# Designing a three-helix minibinder against a HEAT repeat protein

The target is a HEAT repeat domain-containing protein from *Paenibacillus*.

Target sequence: MYKELDTLLTDFQDADNYWYDVGCLTAEKLIKMFKQEDWNKFSDDLLTKSLGWQKRLAYCLGDGSNLVELKILLTLASVEDADLFEVCIDSLRSFTSEENKRIIRENRFIIDKVKEVIPKTGVVSRGIFHDFLDNIDEDFLN

Starting binder, 65 residues: SILEELKKDPEFRLYLKIIKKEKNLRRALKIAKRFALSYPDPERAGVTYEYFFGIIKEKEAKRKQ

Folding the sequences together gives this model.
Amino acid sequence: MYKELDTLLTDFQDADNYWYDVGCLTAEKLIKMFKQEDWNKFSDDLLTKSLGWQKRLAYCLGDGSNLVELKILLTLASVEDADLFEVCIDSLRSFTSEENKRIIRENRFIIDKVKEVIPKTGVVSRGIFHDFLDNIDEDFLN
Amino acid sequence: SILEELKKDPEFRLYLKIIKKEKNLRRALKIAKRFALSYPDPERAGVTYEYFFGIIKEKEAKRKQ
Repeated sequence: MYKELDTLLTDFQDADNYWYDVGCLTAEKLIKMFKQEDWNKFSDDLLTKSLGWQKRLAYCLGDGSNLVELKILLTLASVEDADLFEVCIDSLRSFTSEENKRIIRENRFIIDKVKEVIPKTGVVSRGIFHDFLDNIDEDFLN
Repeated sequence: SILEELKKDPEFRLYLKIIKKEKNLRRALKIAKRFALSYPDPERAGVTYEYFFGIIKEKEAKRKQ
């Protein structure tokens, strides 16, 4: 399953709407079939991939019962790219269990960066970032 | 109001129907973001997103009851 997903994320040549409407659903199905071995390889290679690959993956993640997906998103959020960061935060909004909130709150770099970028972003992006902070019980003004 | 003007747009009404029917709230939030940003006017984008966001959060709250 890893190779099939890696190929899908790598070779995507079509318009962005196709990924959001169709390609992402295929990726989600492949991810549900991942075994631990697949997750290990995926995590090892994660930061060697292109920004396009990383953004396409980050968009598709968000299964709140899967701690590996959570950790992948936190890793990708450390990459210095504003669009990737926003996609990661958008997907992190799905991780609302108490265990998920605790893990996210421990990542102070990401939380501090969200608070830093909020005044610099547009209305929709700002709404996403505020919802992220609300979901983990963080006060924007602290 | 901007919202009342938006509600007359057939595409807005289509996406409202999609958002209301979507059972996966993560996917609904993604759809709401993408559609709202299809408006070139930031004010229309913001009003659209906040309206759809409110609907999705209400659905989330009802599921936890």

Every structure and every outcome below was computed, not measured: the effect of each sequence change was inferred from how a structure prediction model scored the interface.

## K17A + F53N

The starting design served as the first template. Lys17, on the binder's helix 2, had no steady contact with the target. Phe53, on helix 4, packed against the target's Asp131. The two changes together are predicted to improve binding, and both were carried forward. Asn53 now hydrogen-bonded to target Arg93, and binder Lys57 gained a hydrogen bond to target Asn135, though Lys33 lost its salt bridge with target Asp90. A small polar side chain probably suits this charged patch better than a large greasy ring, but K17A was not tested separately.

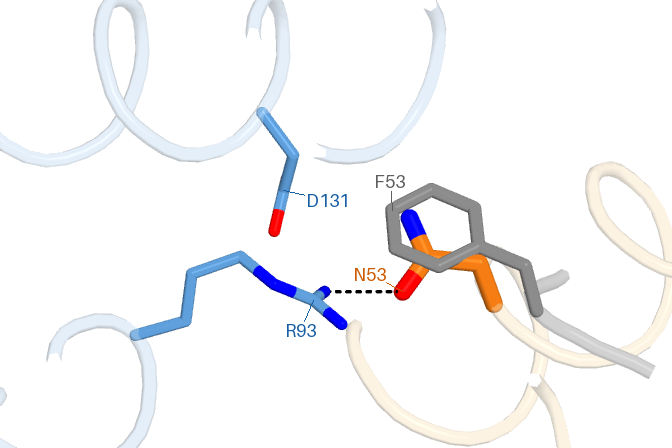
F53N beside the target's Arg93 and Asp131, with the old side chain in gray, the new one in orange and target residues in blue. In every panel, a dashed line is a polar contact in that particular model; the description keeps to bonds found in a majority of the models.

## R26H + K33N

Both residues sit on helix 3. Arg26 formed a salt bridge with target Glu28, hydrogen-bonded to the backbone of target Tyr59 and lay against Cys60, Leu61 and Gly62. Lys33 paired with target Glu86 and packed on Ile128. Predicted binding was sharply reduced, and the template stayed as it was. The binder shifted on the target; His26 kept only packing on Ser94, while Asn33 hydrogen-bonded to Asp90 and still touched Ile128. The likely reason is the loss of two salt bridges to acidic target residues.

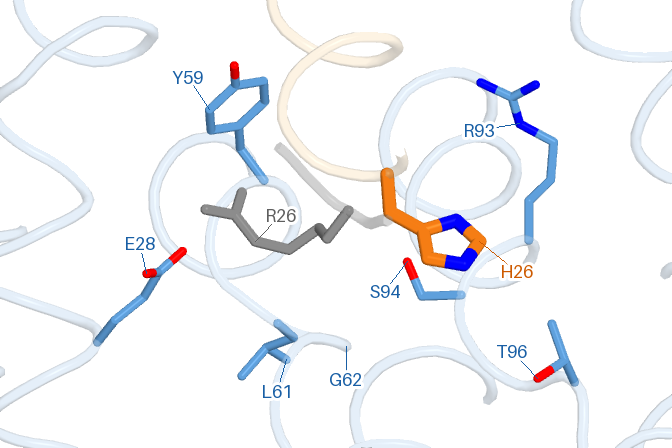
R26H among target residues including Glu28, Tyr59, Leu61, Gly62 and Ser94.

## A36G + Y49K + N53H

Ala36, on helix 3, only grazed target Val124. On helix 4, Tyr49 hydrogen-bonded to target Arg93 and packed on Val124, Gly127 and Ile128, while Asn53 hydrogen-bonded to Arg93. Predicted affinity is far lower with this trio, so none was kept. The binder was modelled in a different position, where none of the three new residues held a steady target contact. Putting a positive lysine near Arg93 in place of an aromatic ring may well have contributed.

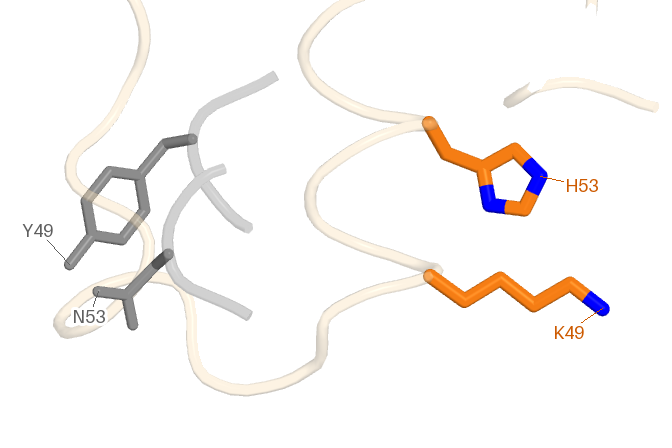
Y49K and N53H, with the old binder laid onto the new pose and no target residue close enough to be drawn.

## L37I + K57L

Leu37, on helix 3, packed on target Val124. Lys57, on helix 4, made a salt bridge with target Asp131 and a hydrogen bond to Asn135. This design is predicted to impair binding, and the template was retained. Ile37 still packed on Val124, and Leu57 still lay against Asp131, but a leucine cannot pair with an acid. The lost charge is the likelier cause, though the two changes were not separated.

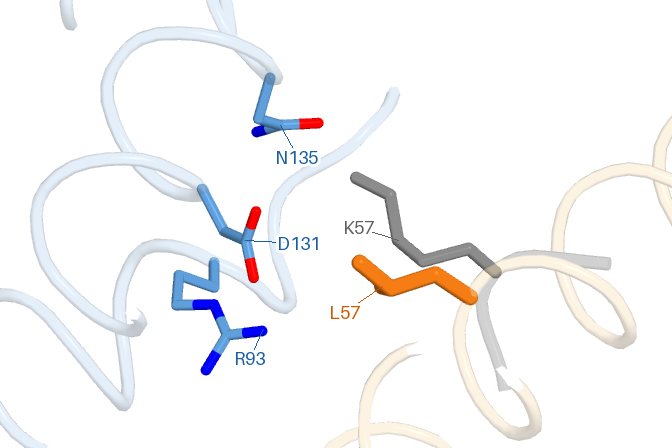
K57L near the target's Arg93, Asp131 and Asn135.

## L29Y + K33R + E58K

Leu29, on helix 3, packed on target Arg93. Lys33 held its salt bridge with target Glu86 and its packing on Ile128, and Glu58, on helix 4, had no steady target contact. Predicted binding fell heavily, and all three changes were dropped. Yet Tyr29 still packed on Arg93, and Arg33 kept both of Lys33's contacts. Two hydrogen bonds even appeared, from Arg26's backbone to target Ser94 and from Lys30 to the backbone of target Val87. The contacts do not explain this loss.

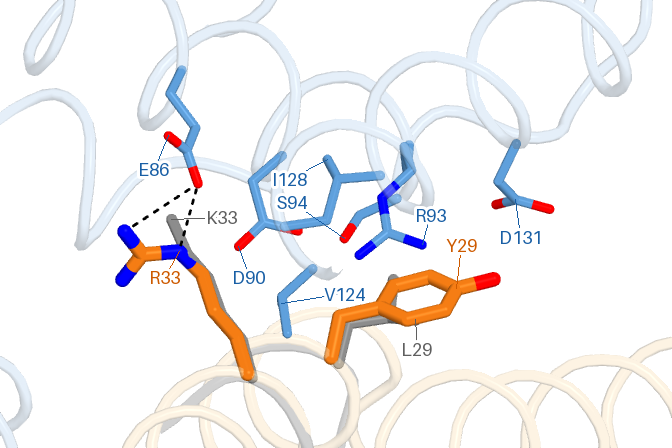
L29Y and K33R near target residues including Glu86, Asp90, Arg93, Ser94 and Ile128.

## L29E + R34I + L37Y

All three positions are on helix 3. Leu29 packed on target Arg93, Arg34 packed on Tyr20 and paired with Asp21, and Leu37 packed on Val124. The combination is predicted to impair binding severely, leaving the template unchanged. The model gave no docked arrangement it trusted, so there are no new contacts to read. R34I removed a charge that had faced an acid, which may be part of the problem.

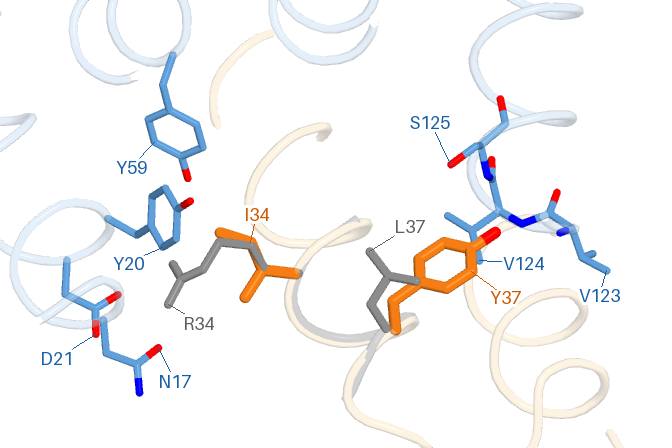
R34I and L37Y, laid onto the earlier design's pose, near target residues including Tyr20, Asp21 and Val124.

## K33F + L37M

Here Lys33, with its salt bridge to target Glu86 and packing on Ile128, was replaced along with Leu37, which packed on Val124. Predicted affinity dropped by a large margin, and neither change was kept. Again no trustworthy docking emerged. Phenylalanine could pack on Ile128 but cannot answer the charge of Glu86, a plausible reason that L37M leaves unproven.

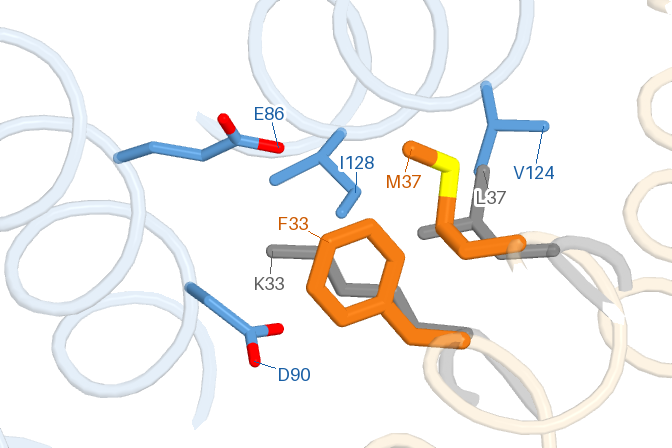
K33F and L37M near the target's Glu86, Asp90, Val124 and Ile128.

## Y49E + K64H

Tyr49 combined its hydrogen bond to target Arg93 with packing on Val124, Gly127 and Ile128. Lys64, near the end of helix 4, hydrogen-bonded to both the side chain and the backbone of target Thr96. Predicted binding was much reduced, and the template stood. The model could not place this design with confidence. Glutamate's charge might suit Arg93, but it is a poor match for the greasy surface of Val124 and Ile128.

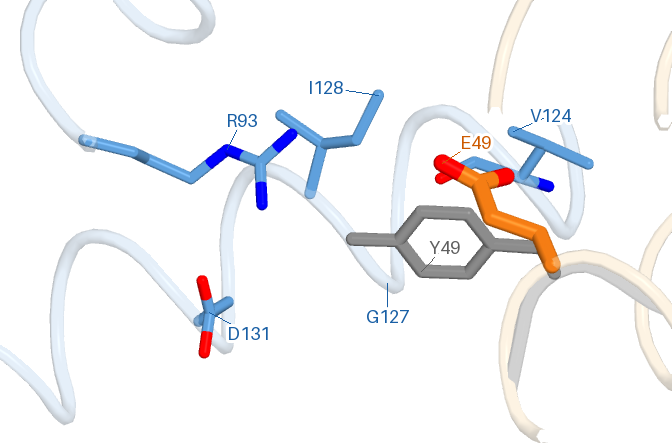
Y49E, laid onto the earlier design's pose, near the target's Arg93, Val124, Gly127, Ile128 and Asp131.

## R26N + K30L + K57R

This design altered three positively charged residues. Arg26 paired with target Glu28, Lys30 with Asp90 and Lys57 with Asp131; Lys30 also hydrogen-bonded to Ser91 and packed on Tyr59. It is predicted to impair binding greatly, and nothing was carried forward. No reliable docking was found. Two of the changes removed a positive charge opposite an acid, whereas K57R preserved one, so suspicion falls on the first two.

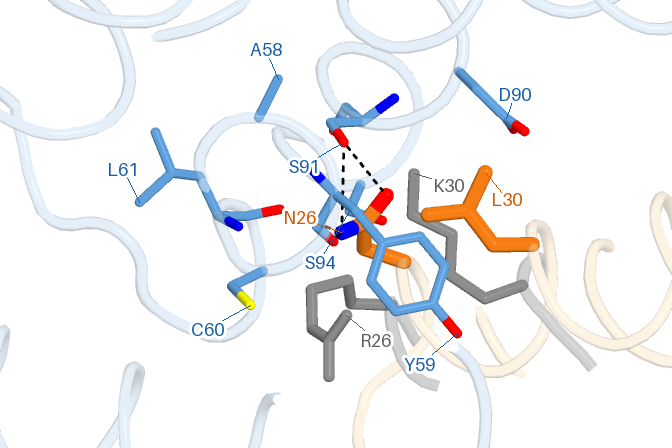
R26N and K30L among target residues including Tyr59, Cys60, Leu61, Asp90 and Ser91.

## L16E + I31L + T48V

Leu16 on helix 2, Ile31 on helix 3 and Thr48 on helix 4 all lacked steady target contacts. Predicted binding is improved with the three together, and all were carried into the template. None of the new residues gained a steady contact either. The benefit must therefore be indirect, and the contacts do not reveal which change supplied it.

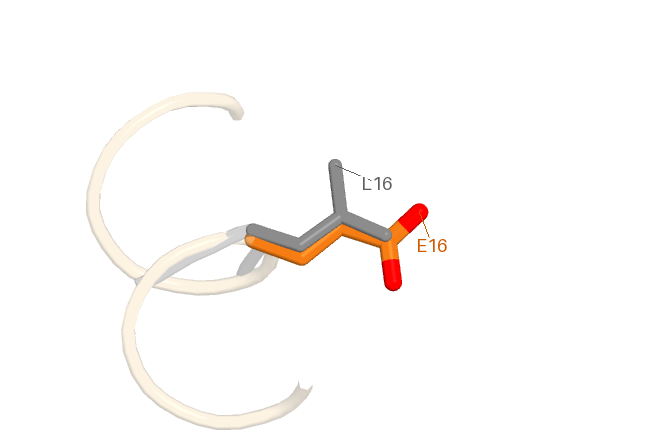
L16E, on a part of the binder with no target residue close enough to be drawn.

## R26M + R27K + P42N

Arg26 kept its salt bridge with target Glu28 and its hydrogen bond to the backbone of Tyr59, and neighboring Arg27 also paired with Glu28. Pro42, on helix 4, only brushed target Val123. Predicted affinity is far lower, so the template was not updated. Met26 retained packing on Leu61 and Gly62 but no polar contact, Lys27 made only light contact with target Leu25 and Glu28, and Asn42 was no closer than proline. Losing both salt bridges to Glu28 is the probable cause.

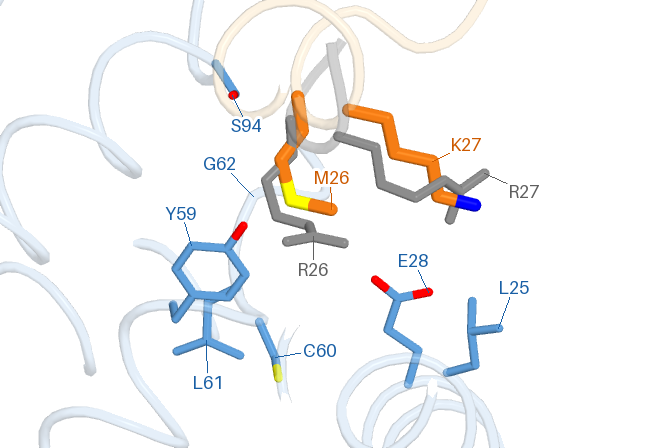
R26M and R27K near target residues including Glu28, Tyr59, Leu61 and Gly62.

## N24R + G46L

Asn24, in the loop before helix 3, had no steady target contact. Gly46, on helix 4, lightly touched target Val123 and Val124. Predicted binding is essentially unchanged, and the template was kept. Arg24 formed salt bridges with target Glu28 and Asp63, and Leu46 packed on Val123, but binder Asn53 lost its hydrogen bond to Arg93. New contacts do not guarantee a predicted gain; here they may simply have been offset.

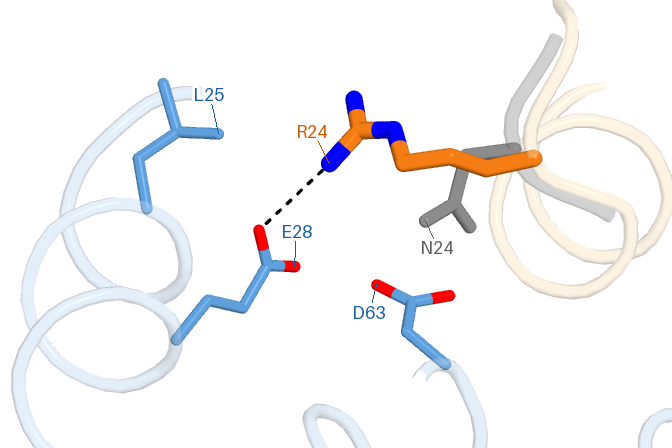
N24R near the target's Leu25, Glu28 and Asp63.

## R26K + R34H

Arg26 is the residue bound to target Glu28 and the backbone of Tyr59; Arg34, further along helix 3, packed on Tyr20 and paired with Asp21. The pair is predicted to impair binding, and neither was adopted. Lys26 kept the salt bridge with Glu28 and hydrogen-bonded to the backbone of Cys60, but packed only on Gly62. His34 merely grazed Tyr20 and lost the bridge to Asp21, perhaps the more costly of the two changes.

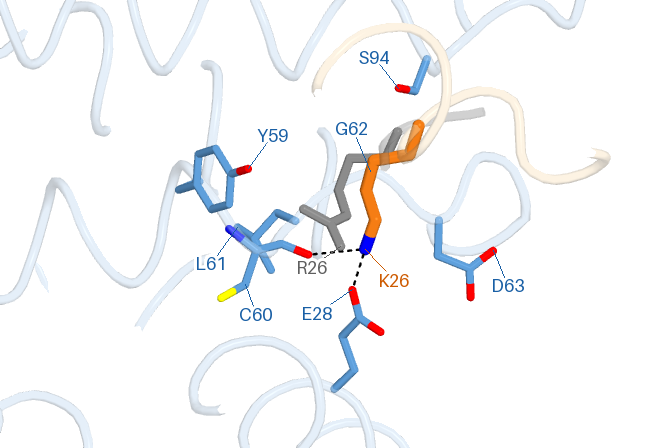
R26K near target residues including Glu28, Tyr59, Cys60, Leu61 and Gly62.

## L25P + R44Y + N53F

Leu25, at the start of helix 3, packed on target Ser94. Arg44, on helix 4, had no steady target contact, and Asn53 hydrogen-bonded to Arg93. Predicted binding was reduced, so the template held. Pro25 lost its contact, Tyr44 found none, and Phe53 returned to packing on Asp131. Binder Lys57 also lost its hydrogen bond to Asn135. The result fits the idea that a greasy ring is a poor match at position 53, although L25P may share the blame.

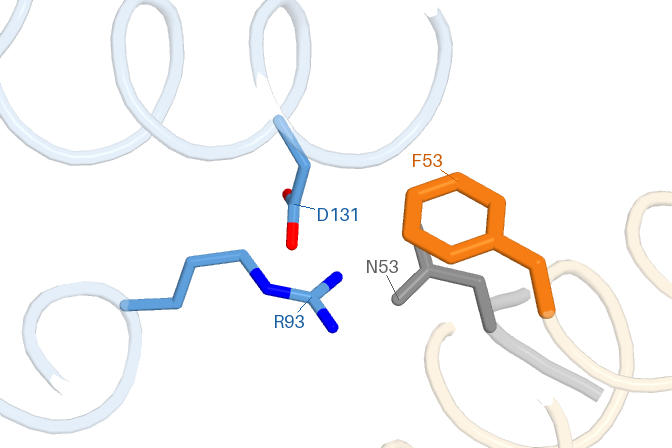
N53F near the target's Arg93 and Asp131.

## R34I + E50I

Arg34 again faced target Tyr20 and Asp21, while Glu50, on helix 4, barely reached Gly127. This design has lower predicted affinity than the template, which remained in place. Ile34 still packed on Tyr20 but could not pair with Asp21, and Ile50 made no steady contact. The missing salt bridge is the likeliest explanation.

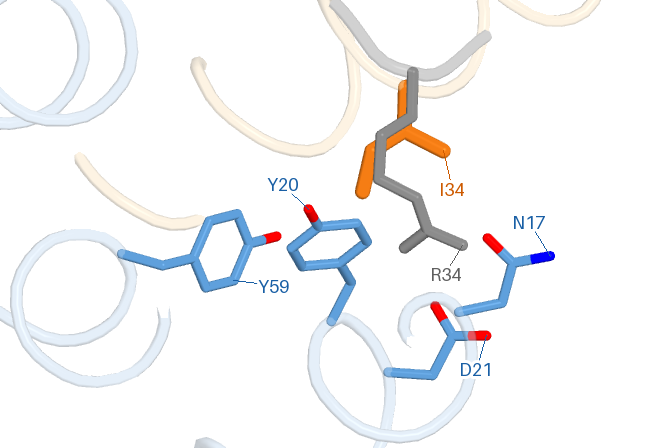
R34I near the target's Asn17, Tyr20, Asp21 and Tyr59.

## Y49F + I56V

Tyr49 hydrogen-bonded to target Arg93 and packed on Val124, Gly127 and Ile128. Ile56, also on helix 4, had no steady target contact. The pair is predicted to improve binding, and both changes joined the template. Phe49 gave up the hydrogen bond but kept all the packing. Elsewhere, binder Leu29 gained packing on Ser94 and Glu60 a hydrogen bond to Thr96. An aromatic ring without a polar group probably suits this mostly greasy pocket, though I56V came along with it.

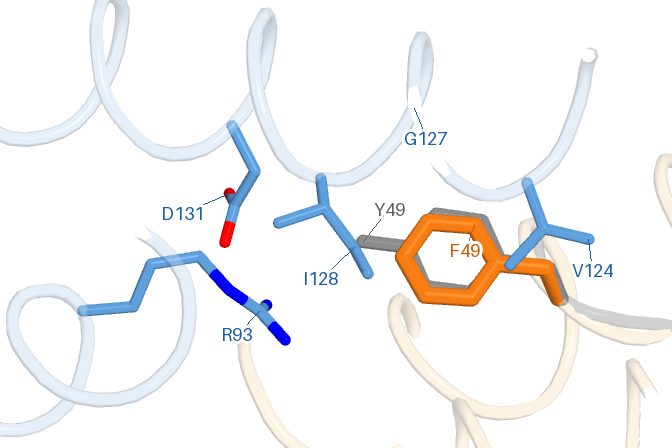
Y49F near the target's Arg93, Val124, Gly127, Ile128 and Asp131.

## A36Q + A45S + F49Y

Ala36 and Ala45 each lightly touched target Val124, and Phe49 packed on Val124, Gly127 and Ile128. Predicted binding is strongly reduced, and the template was left alone. Tyr49 regained its hydrogen bond to Arg93, and Gln36 packed on Val124, but binder Leu37 lost its own packing there, and contacts from Lys57 and Glu60 disappeared too. Bulky, polar Gln36 may have crowded out Leu37.

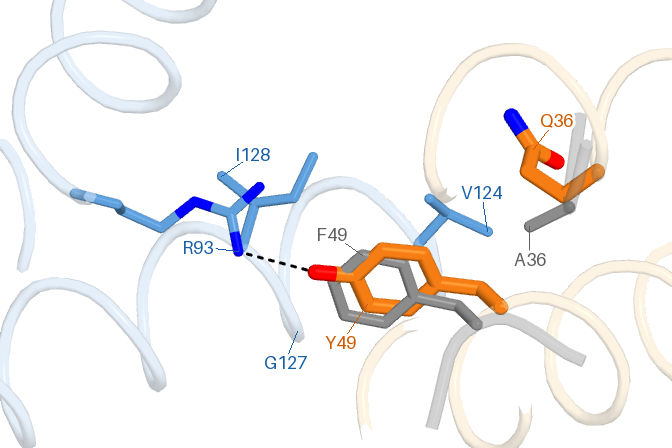
A36Q and F49Y near the target's Arg93, Val124, Gly127 and Ile128.

## L25A + K30L + F49H

Leu25 packed on target Ser94, Lys30 paired with Asp90 and hydrogen-bonded to Ser91, and Phe49 packed on Val124, Gly127 and Ile128. The trio is predicted to impair binding severely, so it was discarded. No confident docking resulted. Each change gave up something, a larger greasy side chain, a charge or a greasy ring, and their shares cannot be told apart.

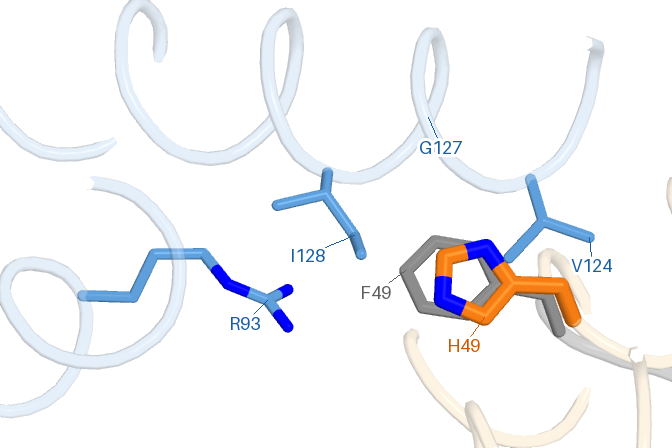
F49H near the target's Arg93, Val124, Gly127 and Ile128.

## The best design

The best design overall is the one completed by Y49F + I56V, which also carries K17A, F53N, L16E, I31L and T48V. Its predicted binding is far better than the starting design's.

Final binder: SILEELKKDPEFRLYEAIIKKEKNLRRALKLAKRFALSYPDPERAGVVFEYFNGIVKEKEAKRKQ

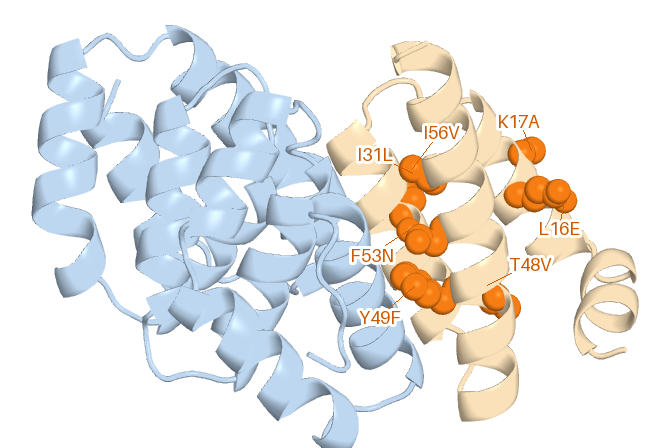
The whole final complex, with the target in pale blue, the binder in pale orange and the side chains that differ from the start as orange spheres.

## What this target wants from a binder

The predictions favor a row of positive side chains on helix 3 facing the target's acids: Arg26 and Arg27 toward Glu28, Lys30 toward Asp90, Lys33 toward Glu86 and Arg34 toward Asp21. Lys57 on helix 4 does the same for Asp131. Every design that neutralized one of these lost predicted affinity, though always alongside other changes. Keeping the charge was no guarantee: designs with R26K, K33R or K57R also fell.

Position 49 favors an aromatic ring against Val124, Gly127 and Ile128. Phenylalanine looks better than tyrosine, while designs with lysine, glutamate or histidine there did much worse. Leucine is the safest choice at 25, 29 and 37, since every design that replaced one lost ground, again never in isolation. At 53, small, polar asparagine is favored over phenylalanine.

Things to avoid are uncharged residues opposite the acids, charged ones in the greasy pocket, and bulk at Ala36. Positions away from the target still matter: changes at 16, 31 and 48 came with a predicted gain that no contact explains. And an added contact, even a salt bridge like Arg24's, is not in itself a predicted improvement.